Design review of a minibinder against an HTH MarR-type protein from Paenibacillus

The starting design was a helical minibinder of 71 residues, modelled against an HTH MarR-type domain-containing protein from Paenibacillus, of which the sequence here may be a single domain. All structures and outcomes were computed rather than measured, with each effect judged by comparing predicted interfaces.

Target sequence: MDHQISLDMLMDTYNQLEQKLTNYRIKAFVDHLRKYDLTLNQFAILTKVQREGPCLSVHLAQYLEIKAASITYLVDSLEQRGYVTRLDNPEDRRSHRITLTDKGNDVLYIPEMDQSVKEQFEHLDEEDKEMVYLSIRLLNRKLK

Starting design: SREELERAIAEALREMASMGFTSEQIAAADTALRYFRDQVGPSGNIARVVRQAADAIIEIIREEEEQERRR

This is the structural model for those sequences.
Amino acid sequence: MDHQISLDMLMDTYNQLEQKLTNYRIKAFVDHLRKYDLTLNQFAILTKVQREGPCLSVHLAQYLEIKAASITYLVDSLEQRGYVTRLDNPEDRRSHRITLTDKGNDVLYIPEMDQSVKEQFEHLDEEDKEMVYLSIRLLNRKLK
Amino acid sequence: SREELERAIAEALREMASMGFTSEQIAAADTALRYFRDQVGPSGNIARVVRQAADAIIEIIREEEEQERRR
Repeated sequence: MDHQISLDMLMDTYNQLEQKLTNYRIKAFVDHLRKYDLTLNQFAILTKVQREGPCLSVHLAQYLEIKAASITYLVDSLEQRGYVTRLDNPEDRRSHRITLTDKGNDVLYIPEMDQSVKEQFEHLDEEDKEMVYLSIRLLNRKLK
Repeated sequence: SREELERAIAEALREMASMGFTSEQIAAADTALRYFRDQVGPSGNIARVVRQAADAIIEIIREEEEQERRR
């Protein structure tokens, strides 16, 4: 017996899908940190420097609310692994600017976050893929 | 919206504070949650997405604490 689909039914179905897709992206993120042996603080340092450009280590310590000794250790590890480099600060020789290397910038790109979602669609047969495609295309046209 | 996202992140961080996480751990979580914001496109339920990401981040933090105890 077909009934009119309520807004609540529609949103529940959408939320279940969104939750599943989000979980795949989260798994890819967690797997990425493990693959590259990055702690959350190391990831945070790389992300901060990518977003804001070269950063003083004292500002990174303040941002992460960690001790100066801890930021020094984390930056040393990241530099040894080739993710960051220290540059002299022309305004204050006692401090260093931390900047990303190409490797550091590359490790922040996590293609598996998109690919893990994509893989869920790849096992659909062609008829199911077409139905999903048309449904998403309709939704994209209706949402601004 | 942006305001909705900022509110969701603030709520997740406040919850972490009530769970006894250190300010250091909360700051790292804040950065990771904002990374998810930058990587995830528009979401119909921003609060749910942020909560899912926060739960995963909490698990990462707990695993890191366990590894530190082992040396």

The binder sat on a largely helical surface, using its second and third helices and the loop between them. Along helix 2, Ser23 and Glu24 hydrogen-bonded to the target's Glu65 and Asn41, while Ala27, Ala28 and Thr31 lay against target residues Leu40, Ala44, Tyr63 and Leu64. Further along, the binder's Tyr35 and Phe36 covered a hydrophobic patch formed by Ile26, Phe29, Phe43, Ile110 and Met113. The loop reached the target's Glu18 and Arg25. From helix 3, Gln52 hydrogen-bonded to the target's Gln19 and Asn23, Ile60 and Ile61 rested on its Leu40, and Glu63 formed a salt bridge with its Arg34. Each mutant was compared with its parent, the best design up to that point.

Mutant 1. With phenylalanine in place of Tyr35, binding to the target was likely to be better. This helix 2 tyrosine had packed against the target's Phe29, Phe43 and Ile110 and hydrogen-bonded to the backbone of Leu108. Phenylalanine gave up that bond, kept the packing and extended it to Thr47 and Leu108. The mostly nonpolar pocket apparently suited a plain ring better than one with a hydroxyl to bury. This mutant became the parent.

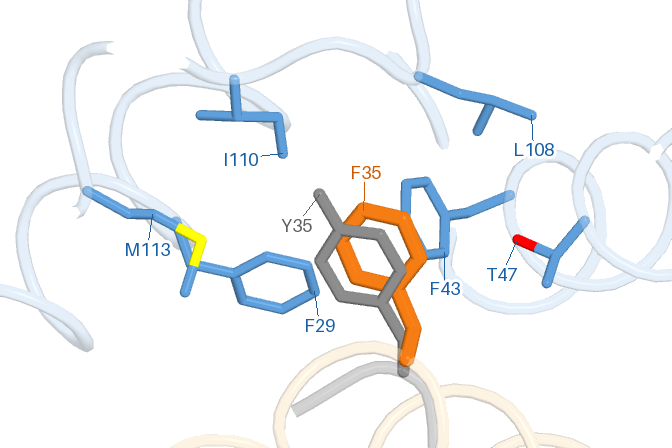
Phenylalanine in place of Tyr35 near target Phe29, Phe43, Thr47, Leu108, Ile110 and Met113, with the old side chain gray, the new one orange and target residues blue. Here and below, any dashes link polar atoms that lie close in one sampled model; the text goes by what most predictions agree on, which may be fewer bonds.

Mutant 2. Arginine in place of Glu24, together with tyrosine in place of Ala32, made for a far worse predicted binder. In helix 2 of the parent, Glu24 had hydrogen-bonded to the target's Asn41 and leaned on Ile66, while Ala32 only grazed Leu40. The mutant could not be placed on the target with confidence. Either the charge reversal or a large ring in an alanine's space could have been responsible, and both replacements were dropped.

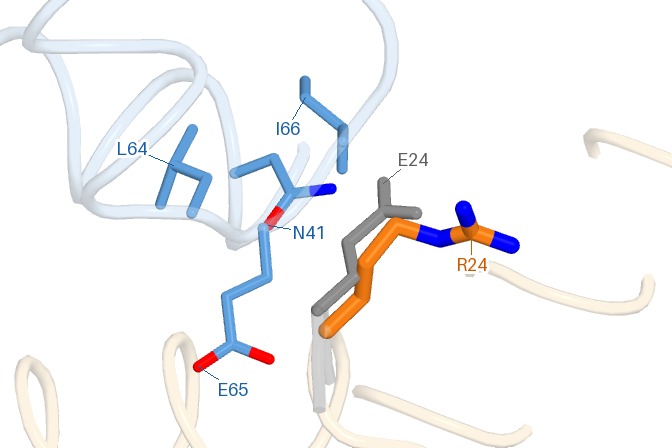
Arginine in place of Glu24, with target Asn41, Leu64, Glu65 and Ile66.

Mutant 3. Valine in place of Ile57 pushed predicted binding downward. Both side chains, on helix 3, made only glancing contact with the target's Leu40. Elsewhere, the binder's Glu24 lost its hydrogen bond to the target's Asn41, while Phe36 gained packing on target Thr22 and Arg48 a hydrogen bond to target Asn15. The shorter side chain may have let the helices settle differently, since its own contact explained little. Ile57 stayed.

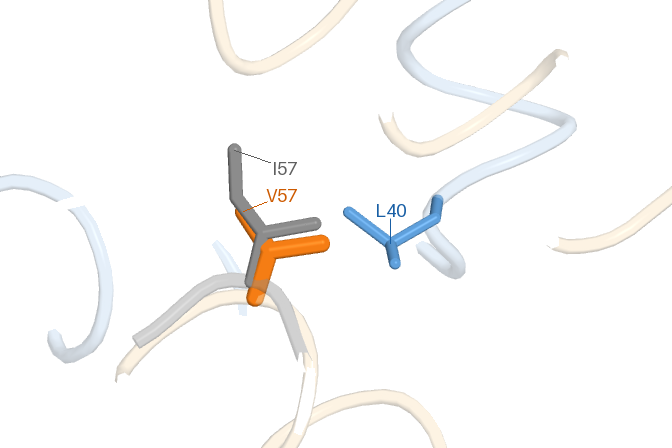
Valine in place of Ile57, with target Leu40.

Mutant 4. The mutant with valine in place of Glu24 probably bound the target far worse. The glutamate's hydrogen bond to the target's Asn41 and its packing on Ile66 gave way to a model with no reliable binding position. Valine is short, cannot hydrogen-bond through its side chain and is less comfortable in a helix, any of which could have mattered. This time the loss belonged to position 24 alone, and the glutamate was retained.

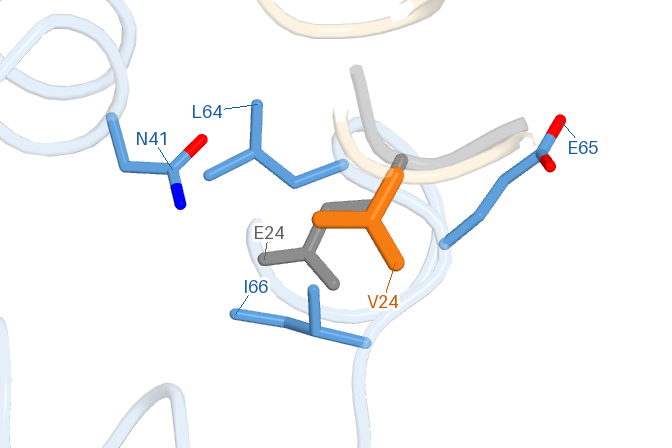
Valine in place of Glu24, with target Asn41, Leu64, Glu65 and Ile66.

Mutant 5. Once tryptophan was introduced in place of Ala28, binding was expected to weaken sharply. The alanine had sat on the face of helix 2, directly against the target's Leu40, and with tryptophan the arrangement of the complex became uncertain. A broad, rigid indole probably could not fit where the two proteins came so close. The parent was unchanged.

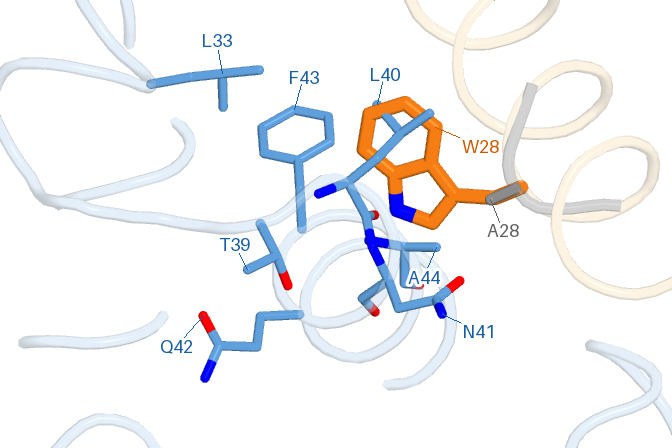
Tryptophan in place of Ala28, overlaid on the parent's pose, with target Leu33 and Thr39 through Ala44.

Mutant 6. For glutamine in place of Phe36, the direction of predicted binding was steeply downward. From helix 2, the phenylalanine had packed against the target's Arg25, Ile26 and Met113, whereas the mutant found no convincing docked position. A flexible, polar amide was presumably a poor substitute for a ring covering that nonpolar surface. Phe36 was kept.

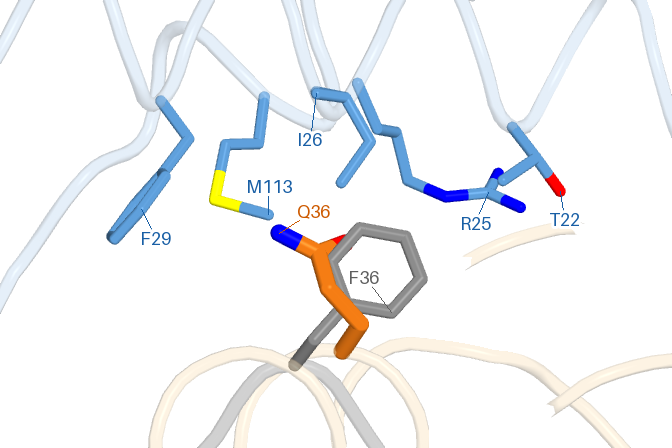
Glutamine in place of Phe36, with target Thr22, Arg25, Ile26, Phe29 and Met113.

Mutant 7. With glycine in place of Phe35 and tyrosine in place of Ala56, binding was likely to be much poorer. Phe35 had filled the pocket between the target's Phe29, Phe43, Thr47, Leu108 and Ile110, and Ala56 on helix 3 had just brushed its Ile26 and Val30. No dependable complex emerged. Glycine would be expected to empty the pocket and loosen helix 2, and tyrosine might have crowded the interface, but their shares could not be separated. Neither was carried forward.

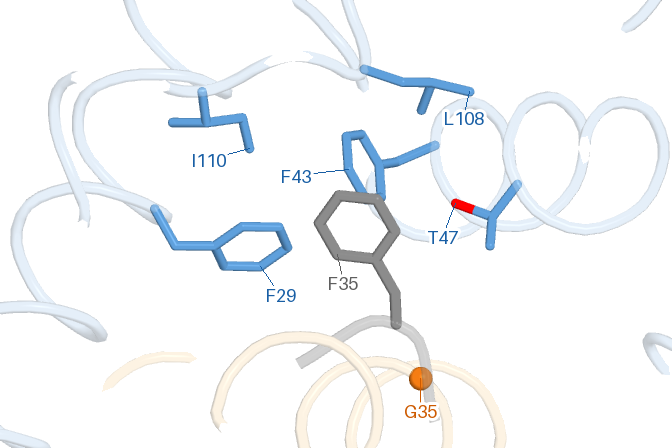
Glycine in place of Phe35, with target Phe29, Phe43, Thr47, Leu108 and Ile110.

Mutant 8. Proline in place of Ser23, together with alanine in place of Thr31, made for a better predicted binder. At the start of helix 2, proline packed on the target's Glu65, to which serine had hydrogen-bonded. Thr31 had rested on the target's Ala44 and Thr47, and alanine rested on Ala44 and Tyr63. Elsewhere, the binder's Phe36 traded target Arg25 for Phe29, and its Arg48 gained a salt bridge to target Glu18 as Asn45 lost its backbone bond to that residue. Proline often suits the first turn of a helix, and alanine may have let the helix sit more snugly, though this mutant could not assign the credit. Both replacements entered the parent.

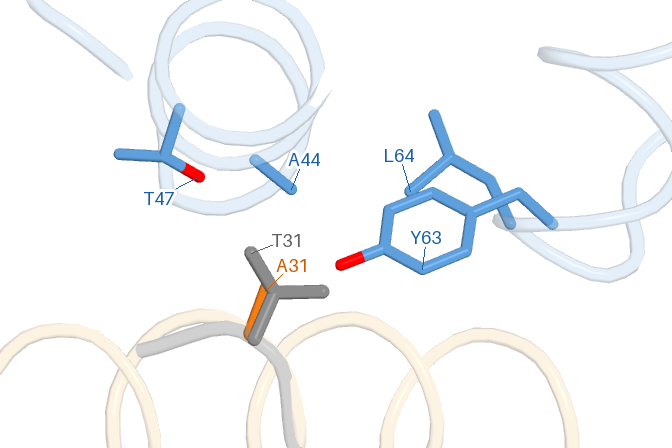
Alanine in place of Thr31, with target Ala44, Thr47, Tyr63 and Leu64.

Mutant 9. Glutamine in place of Ala28 and proline in place of Gly41 together pushed predicted binding upward. Glutamine kept the packing on the target's Leu40 and also lay against Asn41, hydrogen-bonding to it. Being slender and flexible, it apparently fitted where tryptophan had not. In the loop, glycine had made no lasting contact, whereas proline packed on the target's Arg25 and may have stiffened the backbone. The binder's Ile60 lost contact with target Val30. The pair was carried forward, with the individual contributions unresolved.

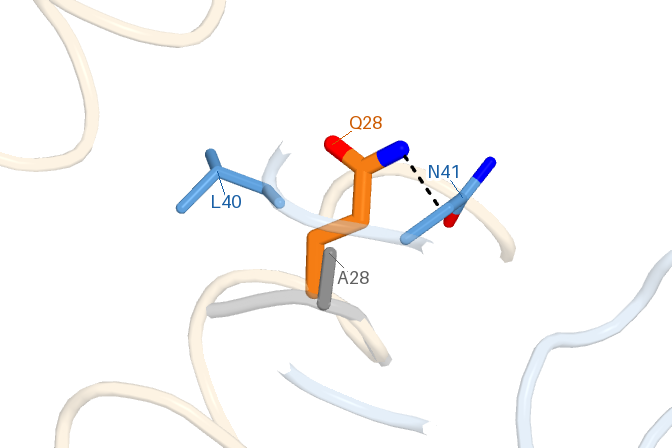
Glutamine in place of Ala28, with target Leu40 and Asn41.

Mutant 10. The mutant with serine in place of Pro23 probably bound about as well as the parent. The restored serine packed on the target's Glu65, just as proline had. This suggested that proline was dispensable and that Ala31 was the likelier source of the gain in mutant 8. The parent kept Pro23.

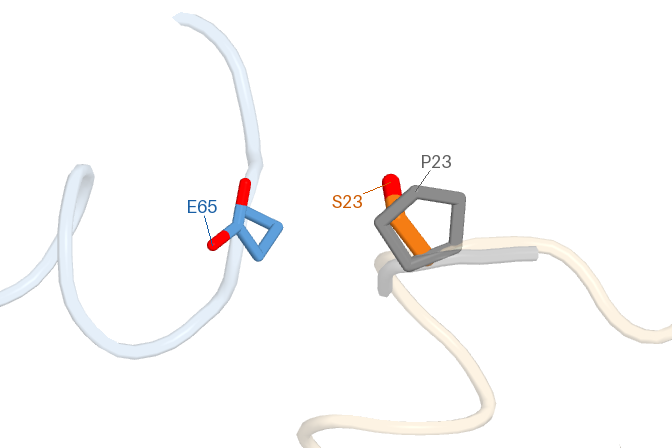
Serine in place of Pro23, with target Glu65.

Mutant 11. Once isoleucine was introduced in place of Pro41, binding was expected to weaken greatly. Proline's packing on the target's Arg25 disappeared, isoleucine found no stable partner, and the binder's Arg37 came near the like-charged Arg51 of the target. Glycine had been tolerated here without a lasting contact, so the lost packing seemed an incomplete explanation. More plausibly, the branched side chain disfavored a loop shape open to both glycine and proline. Pro41 remained.

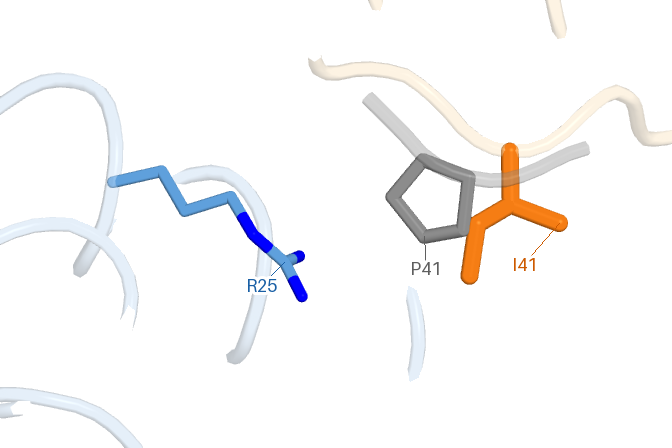
Isoleucine in place of Pro41, with target Arg25.

Mutant 12. For phenylalanine in place of Ala53, predicted binding showed no clear movement. The helix 3 alanine had scarcely reached the target's Ile26, while the ring packed on both Thr22 and Ile26. However, the binder's Phe36 lost its own contact with Ile26, so the new ring may simply have taken over surface that was already covered. It was not adopted.

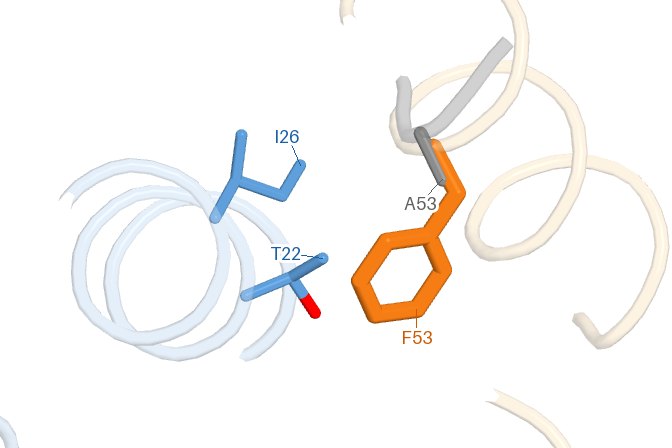
Phenylalanine in place of Ala53, with target Thr22 and Ile26.

Mutant 13. With methionine in place of Arg37, binding was likely to be better. Neither side chain at this helix 2 position touched the target consistently, but the binder's Phe35 regained packing on target Leu108, and Ile60 on target Val30. The effect therefore looked indirect. Methionine may have steadied the binder's fold, or removed a charge that could stray near the target's Arg51, but the contacts did not settle the cause. This mutant became the parent.

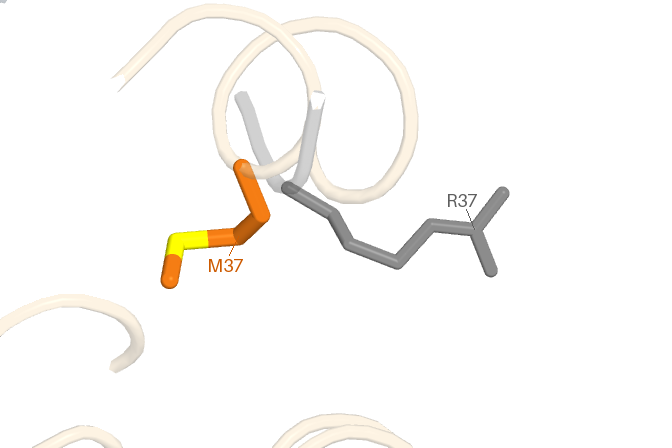
Methionine in place of Arg37, with no target residue near enough to be drawn.

Mutant 14. Leucine in place of Gly44 made for an essentially unchanged predicted binder. The loop glycine had skimmed the target's Glu18, and leucine packed on its Tyr14 instead. A new hydrophobic contact at the rim evidently added little, or was offset by the loss of glycine's backbone freedom. Gly44 stayed.

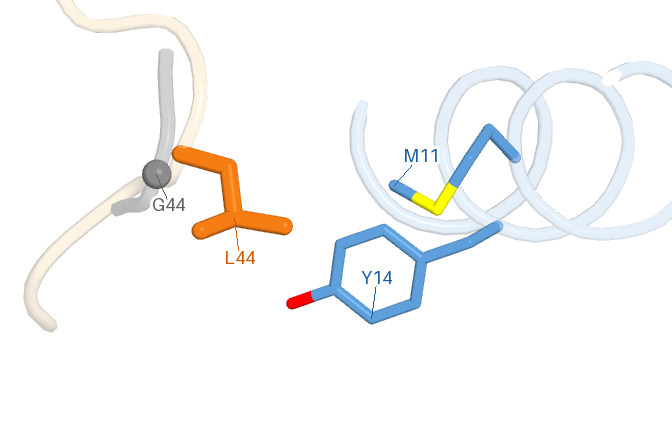
Leucine in place of Gly44, with target Met11 and Tyr14.

Mutant 15. Arginine in place of Gln39 moved predicted binding neither up nor down. Glutamine, at the end of helix 2, had packed on the target's Met113, while arginine only lightly met Gln50, Leu108 and Met113. The binder's Ala31 also lost contact with target Tyr63. The position seemed peripheral enough to take either long polar side chain, and the parent kept glutamine.

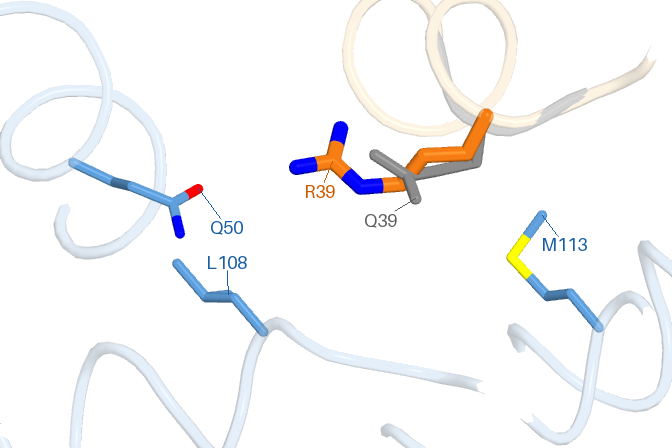
Arginine in place of Gln39, with target Gln50, Leu108 and Met113.

Mutant 16. The mutant with asparagine in place of Arg48 probably bound about equally well. The helix 3 arginine had packed on the target's Glu18 and formed a salt bridge with it, whereas asparagine made no persistent contact. The binder's Ala31 again slipped off target Tyr63. The salt bridge appeared to be worth little, as is common for ion pairs that compete with water. Arg48 was left in place.

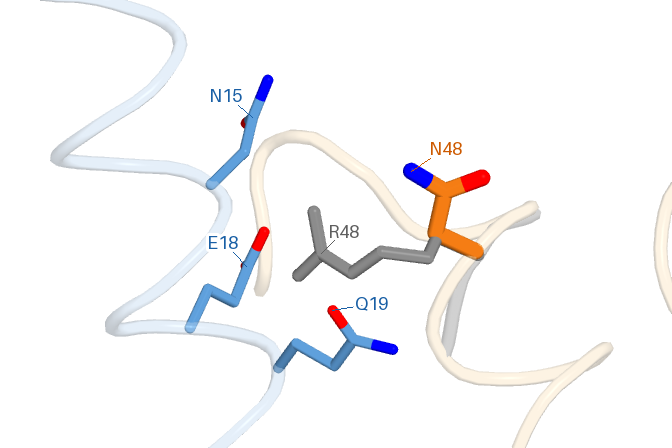
Asparagine in place of Arg48, with target Asn15, Glu18 and Gln19.

Mutant 17. Once alanine was introduced in place of Gln28, binding was expected to stay about the same. Alanine kept the packing on the target's Leu40 but gave up the contact and hydrogen bond with Asn41, and the binder's Glu64 stopped packing on Leu40. Glutamine's extra interactions thus seemed optional, which pointed to Pro41 as the likelier contributor in mutant 9. The parent retained Gln28.

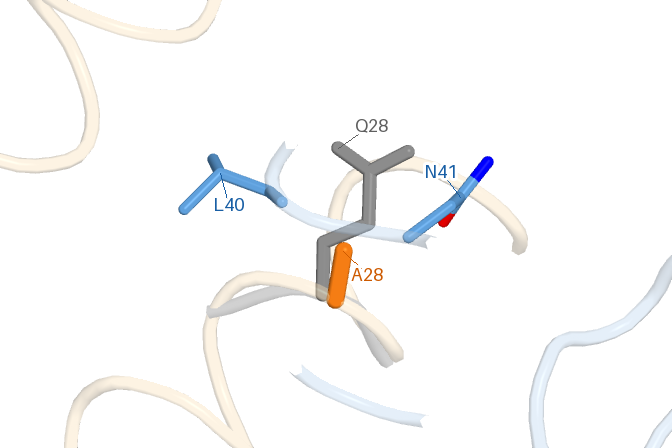
Alanine in place of Gln28, with target Leu40 and Asn41.

Mutant 18. For glutamate in place of Phe35 with histidine in place of Phe36, the direction of predicted binding was sharply downward. Between them, the two rings had covered the target's Arg25, Ile26, Phe29, Phe43, Thr47, Leu108, Ile110 and Met113. Without them, no trustworthy binding mode was found. Burying a carboxylate and a polar ring on this patch was probably costly, although neither replacement was tested alone. Both were discarded.

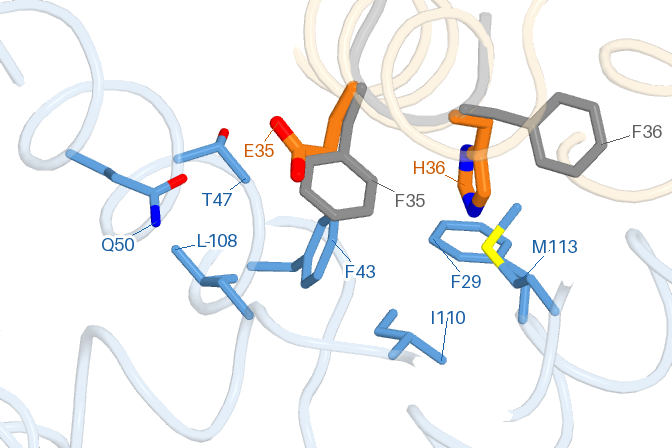
Glutamate in place of Phe35 and histidine in place of Phe36, overlaid on the parent's pose, with target Phe29, Phe43, Thr47, Gln50, Leu108, Ile110 and Met113.

The best design overall was mutant 13, which differed from the start by carrying Pro23, Gln28, Ala31, Phe35, Met37 and Pro41. It was predicted to bind far better than the starting design, with a confidently modelled interface.

Final design: SREELERAIAEALREMASMGFTPEQIAQADAALRFFMDQVPPSGNIARVVRQAADAIIEIIREEEEQERRR

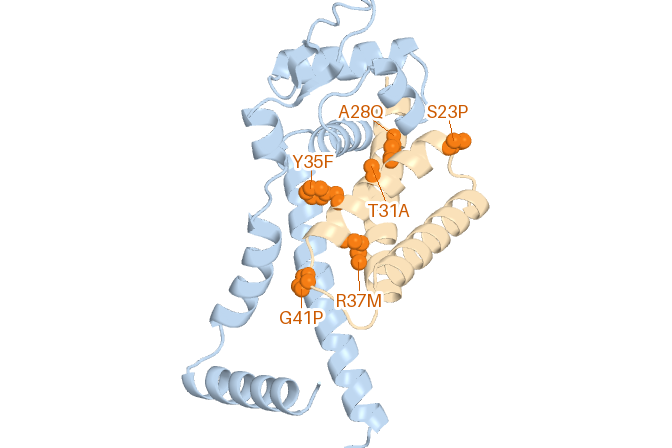
The whole final complex, with the target pale blue, the binder pale orange and the side chains that differ from the start as orange spheres.

Above all, the predictions favored nonpolar aromatic rings at binder positions 35 and 36, over the hydrophobic patch around the target's Phe29, with phenylalanine preferred to tyrosine at 35. They also favored glutamate at 24, facing the target's Asn41, and a small or slender side chain at 28, against its Leu40. Alanine at 31 and proline at 41 were probably helpful, though inferred only from paired replacements and later reversions. Behind the contact surface, isoleucine was preferred to valine at 57 and methionine to arginine at 37. The helix 3 contacts of Gln52, Ile60, Ile61, Glu63 and Glu64 were present in both the starting and final designs, but their importance was untested.

Binder positions 23, 39, 44, 48 and 53 tolerated the alternatives tried, and contacts added or lost there made little predicted difference. What the predictions argued against was removing or making polar the central rings, putting tryptophan at 28, and placing a branched hydrophobic side chain such as valine at 24 or isoleucine at 41.